Antibody Fv variants against an ATP-dependent RecD-like DNA helicase

Target, the helicase or possibly one domain of it: MIAAQKNSRPAATSFICVLRRAAFVAPNSFYQVLYVQVLEAPFAKKQAEITVVGRFGQLKVGQAYRFIGYWQTRARFGNQFRAVDYQEVREDLHGQE

Starting Fv: VH: QVQLVESGGGVVQPGRSLRLSCAASGFSISVILVHWVRQAPGKGLEWVAVIDVLKGKKYSVDSVKGRFTISRDNSKNTLFLQMNSLRAEDTAVYYCAKARGEYMESGAFDVWGQGTTVTVSS VL: QSVLTQPPSVSAAPGQKVTISCSGSSSNIGKYGVSWYQQLPGTAPKLLIYDNDKRPSGIPDRFSGSKSGTSTTLGITGLQTGDEADYYCGTEDDSIYGVVFGGGTKLTVL

A model of the two together, with the target as the first chain:
């Protein structure tokens, strides 16, 4: 078989989560490493813990967010969700008691 | 401009020590990883060591463990490699190499210094 | 013995295309993003490709990268005499906290 004829990047996906902690915040850029807990995701159960990396404004611990991006794996850091965009999720997402 | 400048190389006898420096400019080593990579004469590239930015944990290739120690001085934006008990097989050009992007962002090296040469011979 | 396997040399005429292969395993290329480096004689390496197929700013599009399974390929089109260099693949690996490199490929432009 002649293998795949071109690289395909994973399609972007999204999920909804609660920000639990910013593990690293770069002092001179918007780059951050976040630990989040899943509320709704196609790839993980509710309550799963995920590392999200990307560039963000000033985020609030305990606030819900939708992150849009793709997965990547780093040898020392494991699987990370690299966010290319994000949105704050409003209080009216409270179907989750 | 982003730049890395290595120094401290020289000619030394086996069993002796050298300390290499890597001065960084245009970015902060407190948030961006910089690695040591070496190249023996006529040979390929070999990763040597890194110090993690968050807690300063040190990692190195097995062949230098116990002999080489990476360290940093964030106030001088400078990385160091203390090389003890040098052997002939440590003869190489030593580069420092900047990871692309911020902490945990990339595993590729986008900026390299010019290198400093270490020769271990009697 | 490099962890990643590259041919020791390749050659092609000016204006032609060449590919340089790099083979690894499920613990490195099969799992982590691949980078490619150019080393001109007497100089430090220079990043050509990261994350399998992405070019840093300033690298012309005649350099390309691809990956399939545990193998990766650097493609160079429109060869120029200034492309004569050693080329290295690199990637992360489960067994170390650094980068494993291929042994290098010398490109000759005839």
């Amino acid at each position: 078989m002649i293998a795949a004829q071109k690289n395909s990047r994973p399609a972007a996906t999204s999920f909804i989560c609660v920000l639990r902690r910013a593990a690293f915040v770069a002092p001179n850029s918007f780059y951050q490493v976040l630990y989040v807990q899943v509320l709704e995701a196609p790839f993980a159960k509710k309550q799963a813990e995920i590392t999200v990396v990307g560039r963000f404004g000033q985020l609030k611990v305990g606030q819900a967010y939708r992150f849009i991006g793709y997965w990547q794996t780093r040898a020392r850091f494991g699987n990370q969700f690299r966010a290319v965009d994000y949105q704050e999720v409003r209080e009216d997402l409270h179907g989750q008691e | 401009q982003v730049q890395l400048v290595e120094s401290g190389g020289g000619v030394v006898q086996p069993g002796r020590s050298l300390r290499l420096s890597c001065a960084a400019s245009g970015f902060s080593i407190s948030v961006i990883l910089v690695h040591w990579v070496r190249q023996a004469p006529g040979k390929g590239l070999e990763w040597v060591a890194v110090i993690d930015v968050l807690k300063g944990k040190k990692y190195s290739v097995d062949s230098v463990k116990g002999r080489f120690t990476i360290s940093r001085d964030n106030s001088k934006n400078t990385l160091f490699l203390q090389m003890n008990s040098l052997r002939a097989e440590d003869t190489a050009v030593y580069y420092c190499a900047k990871a692309r992007g911020e902490y945990m962002e990339s595993g590729a090296f986008d900026v390299w210094g010019q290198g400093t040469t270490v020769t271990v011979s009697s | 013995q490099s962890v990643l396997t590259q041919p020791p040399s390749v050659s092609a005429a000016p204006g032609q295309k060449v590919t340089i292969s790099c083979s690894g395993s499920s613990s490195n290329i099969g799992k982590y993003g691949v980078s490619w480096y150019q080393q001109l004689p007497g100089t430090a390496p220079k990043l050509l490709i990261y994350d399998n197929d992405k070019r840093p700013s300033g690298i012309p599009d005649r350099f390309s990268g691809s990956k399939s399974g545990t193998s990766t390929t650097l493609g160079i089109t429109g060869l120029q005499t200034g492309d004569e260099a050693d080329y290295y693949c690199g990637t992360e690996d489960d067994s170390i906290y650094g980068v494993v490199f291929g042994g290098g490929t010398k490109l000759t432009v005839l």

The modelled site comprised strand residues A23, F24, Y31, V33, Y35, R55, T73, R74, F77 and Q80, together with loop residues Q5, K6, N7, A26, P27, S29, A75 and R76. Target residues carry no prefix here, while binder residues are marked H: for the heavy chain and L: for the light chain. Numbering is sequential along each chain and follows no antibody scheme.

At each step, a script made one or two swaps in the best design so far, called the baseline. All structures and outcomes were computed predictions, and none was checked by experiment.

Step 1 was L:Y32G in CDR-L1, and predicted affinity declined from the baseline. Glycine removed an aromatic side chain and would tend to loosen the loop. Neither the starting Fv nor the variant could be placed reliably on the target, however, so the decline could not be traced to a contact.

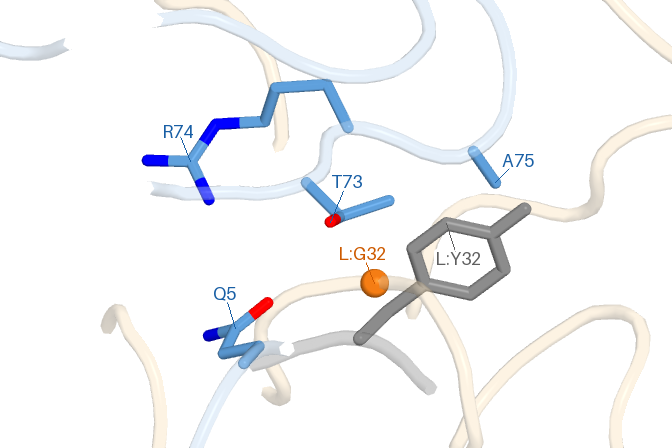
L:Y32G with target Q5, T73, R74 and A75, showing the old side chain in gray, the new residue in orange and the target's residues in blue. Throughout, dashed lines are the polar contacts of just the one model drawn; the description keeps to bonds found in a majority of the models.

Step 2 introduced H:D52M into CDR-H2 and produced a loss in predicted binding. A short acidic side chain gave way to a longer, nonpolar one. The binding geometry remained uncertain and offered no explanation, and the aspartate stayed.

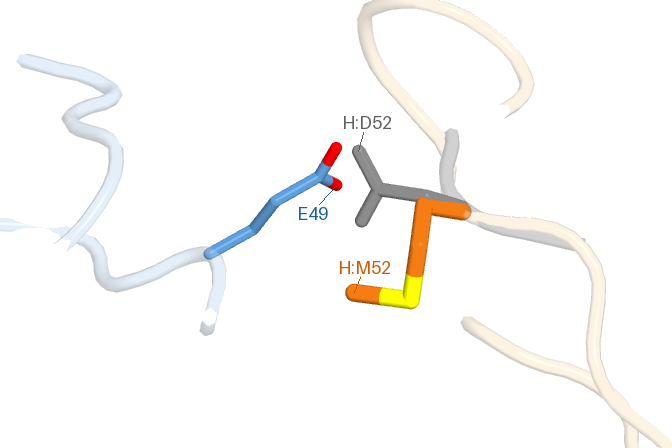
H:D52M with target E49, the old binder superimposed on the new pose.

Step 3 paired H:L33I in CDR-H1 with H:S106R in CDR-H3, and the variant was predicted to associate less readily than the baseline. The first swap moved a hydrophobic branch nearer the backbone, and the second added a long, positively charged side chain. With no trustworthy model of the complex, the cause was left open. Both were dropped.

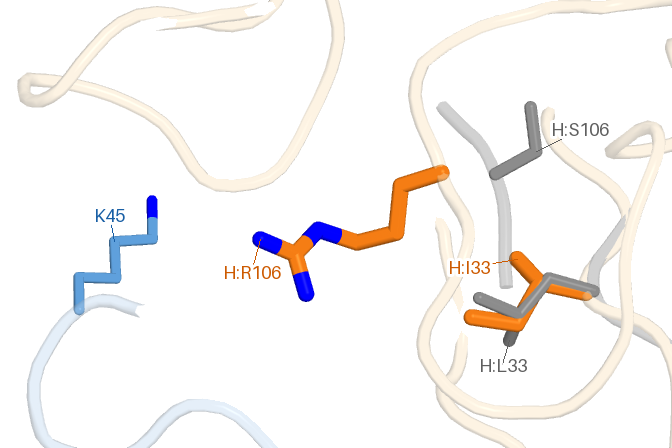
H:S106R and H:L33I with target K45, the old binder superimposed on the new pose.

Step 4 combined H:V31W in CDR-H1 with H:E102N in CDR-H3, giving a variant expected to bind less tightly than the baseline. Tryptophan added considerable bulk, while asparagine removed a negative charge. Either could have been responsible, and there were no dependable contacts to decide between them.

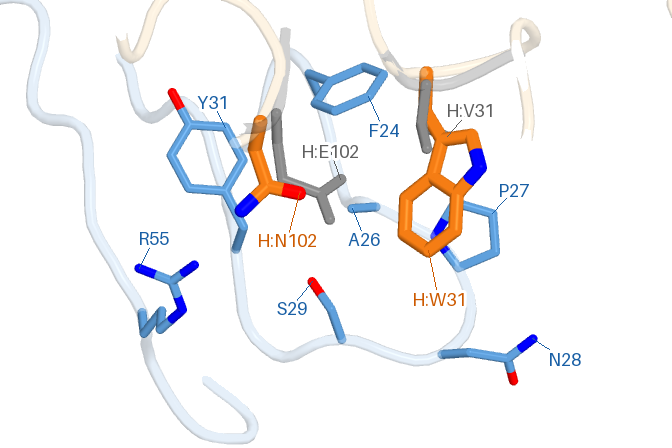
H:E102N and H:V31W with target F24, A26, P27, S29, Y31 and R55.

Step 5 made the adjacent CDR-H3 swaps H:Y103F and H:M104R, and the modelled interaction was weakened. One position kept its ring but lost a hydroxyl, and the other exchanged a flexible hydrophobic side chain for a charged one. The placement was again too uncertain to interpret, and the starting Fv remained the baseline.

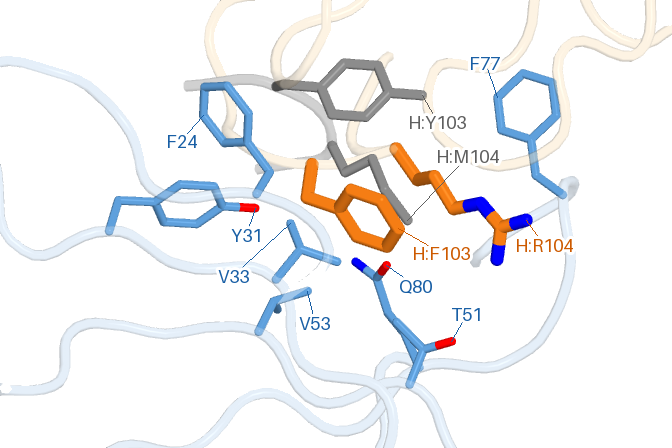
H:Y103F and H:M104R with target F24, Y31, V33, F77 and Q80.

Step 6 joined H:E102Y in CDR-H3 with L:Y97K in CDR-L3, and predicted affinity improved over the baseline. The Fv now took up a credible position on the target. H:Y102 lay against A26, S29 and Y31, and L:K97 formed a backbone hydrogen bond to R76.

Two small residues and an aromatic ring plausibly made a better seat for the broad face of tyrosine than for a carboxylate, which is costly to strip of water. The bond from L:K97 used its backbone and so revealed little about the value of lysine. Neither swap was tested separately, and both entered the baseline.

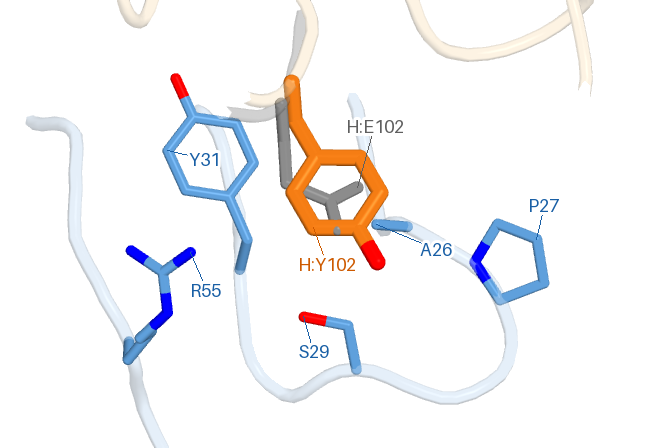
H:E102Y with target A26, P27, S29, Y31 and R55.

Step 7 introduced L:N52Q in CDR-L2 and L:E92W in CDR-L3, producing a large loss in predicted binding. L:N52 had made no consistent contact with the target. L:E92 had rested against R74 and A75, forming a salt bridge with the arginine and a hydrogen bond to the alanine backbone. The variant had no reliable placement. Tryptophan may have been too bulky for this spot, although a cost from L:N52Q could not be excluded. Neither was kept.

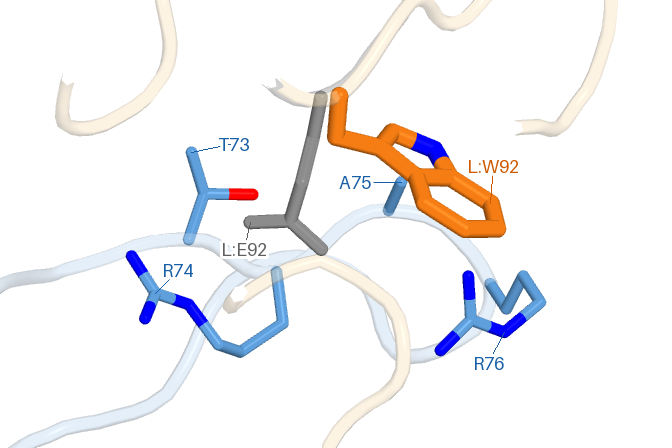
L:E92W with target T73, R74, A75 and R76, the variant overlaid on the earlier design's pose.

Step 8 brought together H:E105Y in CDR-H3 and L:Y32E, and the variant was predicted to associate far less readily. In the baseline, H:E105 lay against Y31 and formed a salt bridge with R55, while L:Y32 covered T73, R74 and A75. The swaps thus took an acid away from an arginine and a ring away from its packing surface. Either loss might explain why the variant found no clear binding position, and the baseline stood.

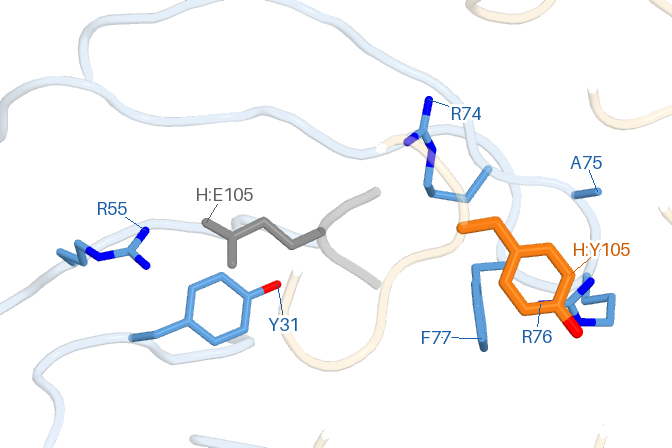
H:E105Y with target Y31, R55 and R74 through F77, the variant overlaid on the earlier design's pose.

Step 9 combined H:Y103R with L:E92A, giving a variant expected to bind far less tightly. H:Y103 had sat against F24 and F77, with a backbone hydrogen bond to Y31. Arginine was probably a poorer match for those two nonpolar rings, and alanine could not reproduce the polar contacts of L:E92 with R74 and A75. The new complex was too uncertain to apportion the loss, and both swaps were discarded.

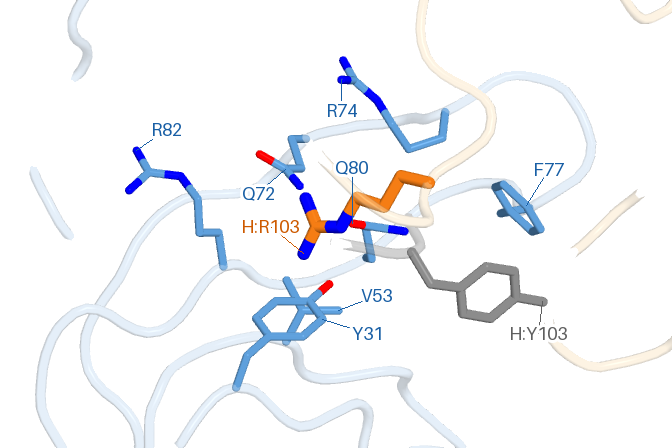
H:Y103R with target Y31, V53, R74, F77 and Q80, the variant overlaid on the earlier design's pose.

Step 10 made H:L54F in CDR-H2 and H:M104G, and the modelled interaction was greatly weakened. H:L54 had leaned on F24, and H:M104 had reached V33, F77 and Q80. Methionine can mould itself to an uneven, largely nonpolar surface, whereas glycine has no side chain to offer. That lost packing, or a poor fit for the larger phenylalanine, may have cost the variant its defined position. The baseline was retained.

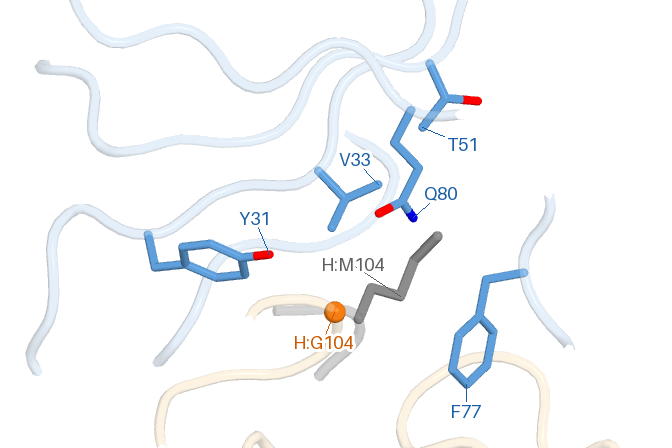
H:M104G with target Y31, V33, T51, F77 and Q80.

Step 11 paired H:L54E with the same H:M104G, and predicted affinity fell far below the baseline. This time a charge replaced the leucine that had met F24, and again no dependable complex emerged. A similar result with two very different residues at H:54 pointed toward the shared glycine, though both might also have been poor substitutes for leucine. The pair was set aside.

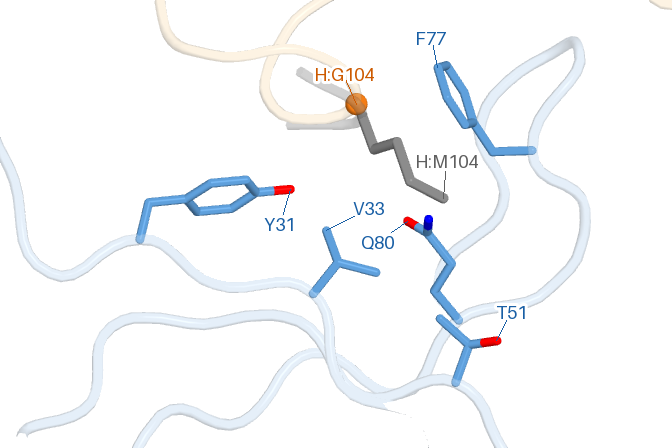
H:M104G in the step 11 variant, with target Y31, V33, T51, F77 and Q80.

Step 12 introduced L:Y32W by itself and produced a loss in predicted binding. Tyrosine had fitted along T73, R74 and A75, but the tryptophan variant could not be positioned with confidence. Aromatic character was evidently insufficient, perhaps because the double ring was too large for this stretch of the target. The swap was dropped.

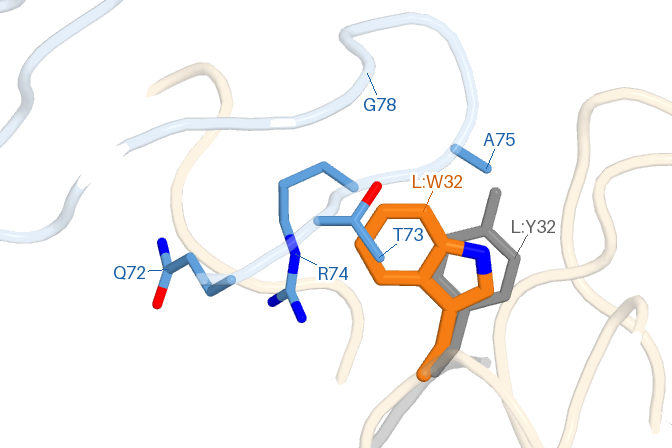
L:Y32W with target Q72 through A75 and G78, the variant overlaid on the earlier design's pose.

Step 13 coupled H:M104G with L:Y32H, and the variant was predicted to associate much less readily than the baseline. It lacked the methionine that had met V33, F77 and Q80, and carried a smaller ring in place of the one along T73 to A75. No new contacts could be trusted, and neither swap was adopted. Every pairing with H:M104G had now fared very poorly, suggesting that the methionine mattered, although it was never replaced alone.

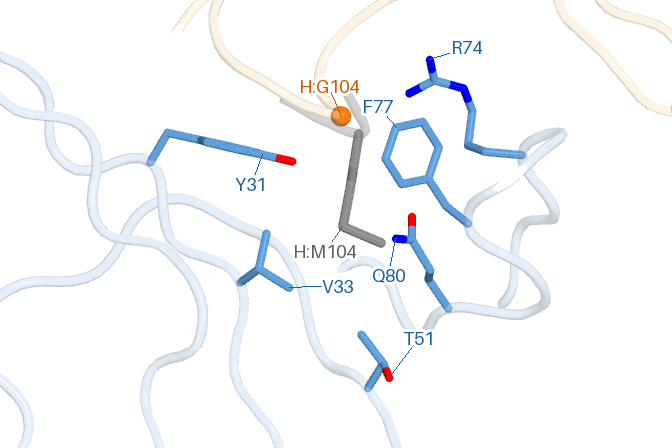
H:M104G with target Y31, V33, R74, F77 and Q80.

Step 14 combined H:L54G with L:D93R in CDR-L3, giving a variant expected to bind far less tightly. Glycine removed the side chain that had rested on F24. L:D93 had only grazed A75, but reversing its charge may have been unfavorable so near R74 and R76. The variant's placement was unresolved, leaving both explanations possible, and the baseline did not change.

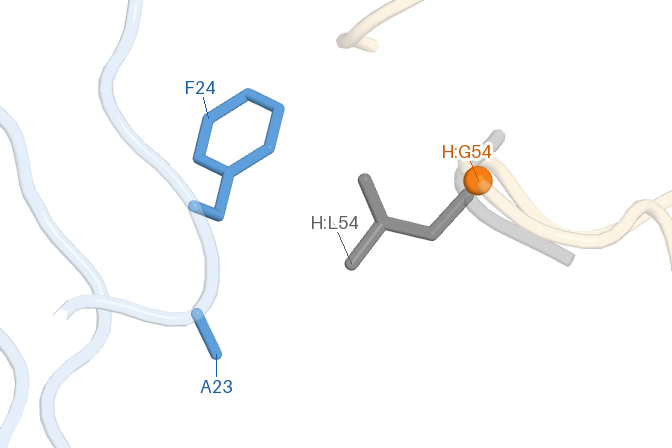
H:L54G with target A23 and F24, the variant overlaid on the earlier design's pose.

Step 15 made H:G107D in CDR-H3 together with L:Y32H, and the modelled interaction was strengthened. Where glycine had only brushed R74, H:D107 formed salt bridges with both R74 and R76. L:H32 kept the packing along T73, R74 and A75 and added a hydrogen bond to the T73 backbone. An acid plausibly suited the two arginines, while a compact, polar ring could both pack and bond.

Elsewhere, H:M104 gained a backbone hydrogen bond to R74, and salt bridges appeared from L:D51 to R82 and from L:D53 to R9. The packing of H:L33 against F77 and of L:E92 against A75 was lost, as was the bond from L:K97 to R76. Both swaps entered the baseline with their individual shares unknown. The result also made histidine a less likely cause of the loss in step 13.

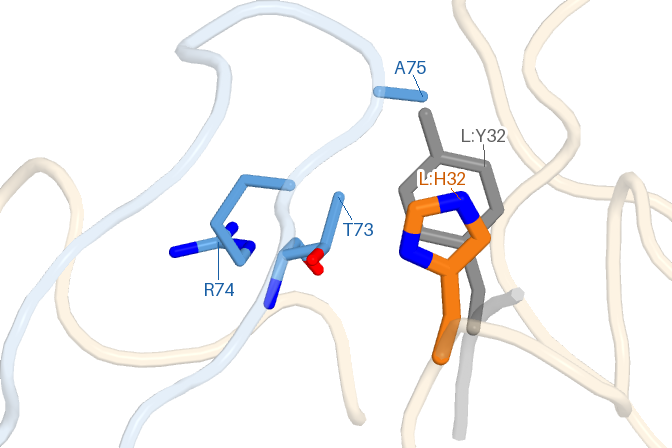
L:Y32H with target T73, R74 and A75.

Step 16 was L:K54F in CDR-L2, and predicted affinity stayed about level with the baseline. The lysine had stood near the like charges of R9 and R82. Phenylalanine removed that potential repulsion but made only glancing contact with R9, while L:E92 regained its packing against A75. The position seemed to contribute little with either residue, and lysine was kept.

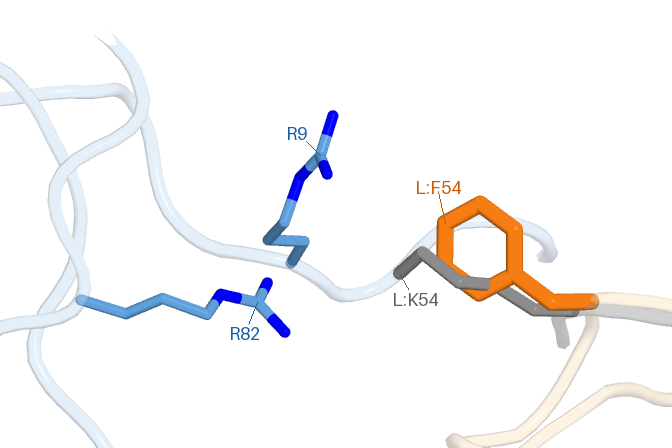
L:K54F with target R9 and R82.

Step 17 introduced H:L33E alone and produced a gain in predicted binding. The leucine had been in only marginal contact with R76 and F77, whereas glutamate formed a salt bridge with R76. L:E92 also settled back against A75. At the same time, H:D107 lost both its salt bridges and L:D51 lost its bridge with R82. The gain therefore suggested that the placement of an acid mattered more than the number of ion pairs, with H:33 perhaps better situated to meet R76. The swap joined the baseline.

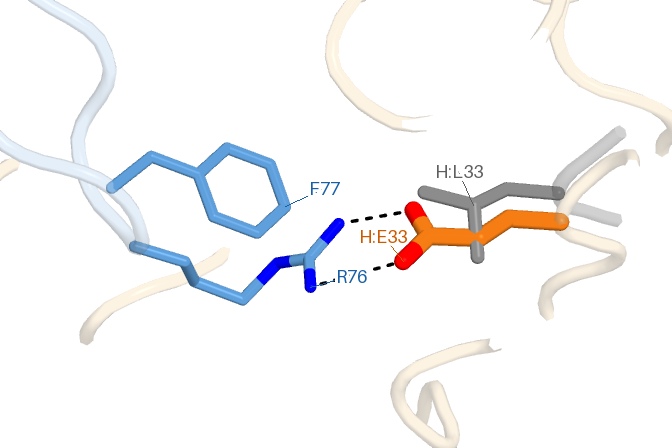
H:L33E with target R76 and F77.

Step 18 paired L:E92Y with L:D94Y in CDR-L3, and the variant was predicted to associate about as readily as the baseline. L:Y92 gave up the glutamate's salt bridge with R74 and hydrogen bond to A75, and lay against A75 and R76. L:D94 had just skimmed A75, and its replacement made no lasting contact.

The surroundings shifted too. H:D52 gained packing and a salt bridge with R76, while H:V50 lost its packing there. A backbone hydrogen bond to R74 passed from H:M104 to H:E105, and L:H32 lost its bond to T73. Gains and losses appeared to cancel, implying that the L:E92 salt bridge was replaceable in this setting. Neither swap was carried forward.

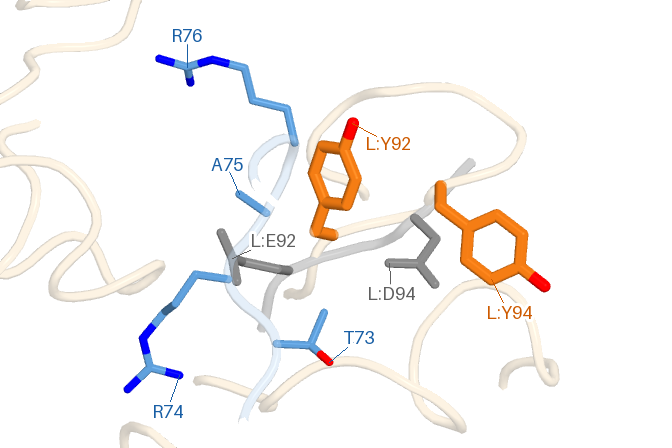
L:E92Y and L:D94Y with target T73, R74, A75 and R76.

The best design overall was that of step 17, carrying H:L33E, H:E102Y, H:G107D, L:Y32H and L:Y97K. It was predicted to bind far better than the starting Fv, and its interface was modelled with moderate confidence.

Final Fv: VH: QVQLVESGGGVVQPGRSLRLSCAASGFSISVIEVHWVRQAPGKGLEWVAVIDVLKGKKYSVDSVKGRFTISRDNSKNTLFLQMNSLRAEDTAVYYCAKARGYYMESDAFDVWGQGTTVTVSS VL: QSVLTQPPSVSAAPGQKVTISCSGSSSNIGKHGVSWYQQLPGTAPKLLIYDNDKRPSGIPDRFSGSKSGTSTTLGITGLQTGDEADYYCGTEDDSIKGVVFGGGTKLTVL

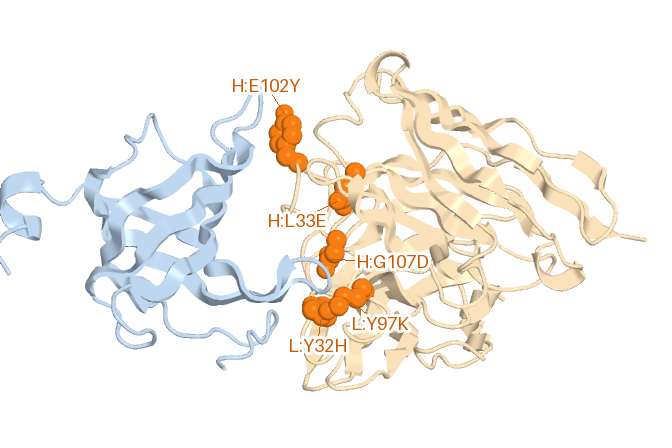
The whole final complex, with the target in pale blue, the binder in pale orange and the side chains that differ from the start as orange spheres.

Taken together, the predictions favored aromatic and hydrophobic side chains in CDR-H3 over the target's nonpolar patch. H:Y102 covered F24, A26, S29 and Y31, H:Y103 met F24 and F77, and H:M104 reached V33 and F77. Backbone hydrogen bonds to Y31 and R74 tied this loop to the target. H:V31 added packing against F24 and P27, and no variant replacing H:L54 fared well, though each carried a second swap.

For the target's arginines, the predictions favored well-placed acids: H:E33 for R76, H:E105 for R55 and L:E92 for R74. Only the benefit of H:E33 was isolated, and L:92 also accepted tyrosine in one pairing. H:V50 and H:Y59 lay against R76 as well. Along T73 to A75, a single ring at L:32, histidine or tyrosine, was preferred, with L:K31 also resting on T73 and framework residue L:K67 making a backbone hydrogen bond to N7. H:D107 and L:K97 arrived in favorable pairs but held no clear contact in the final model.

The predictions argued against glycine or tryptophan at L:32 and methionine at H:52, each tested alone. On the weaker evidence of paired swaps, they also argued against glycine at H:104, arginine at H:103, H:104 or L:93, glutamate at L:32, tryptophan or alanine at L:92, and giving up the acid at H:105.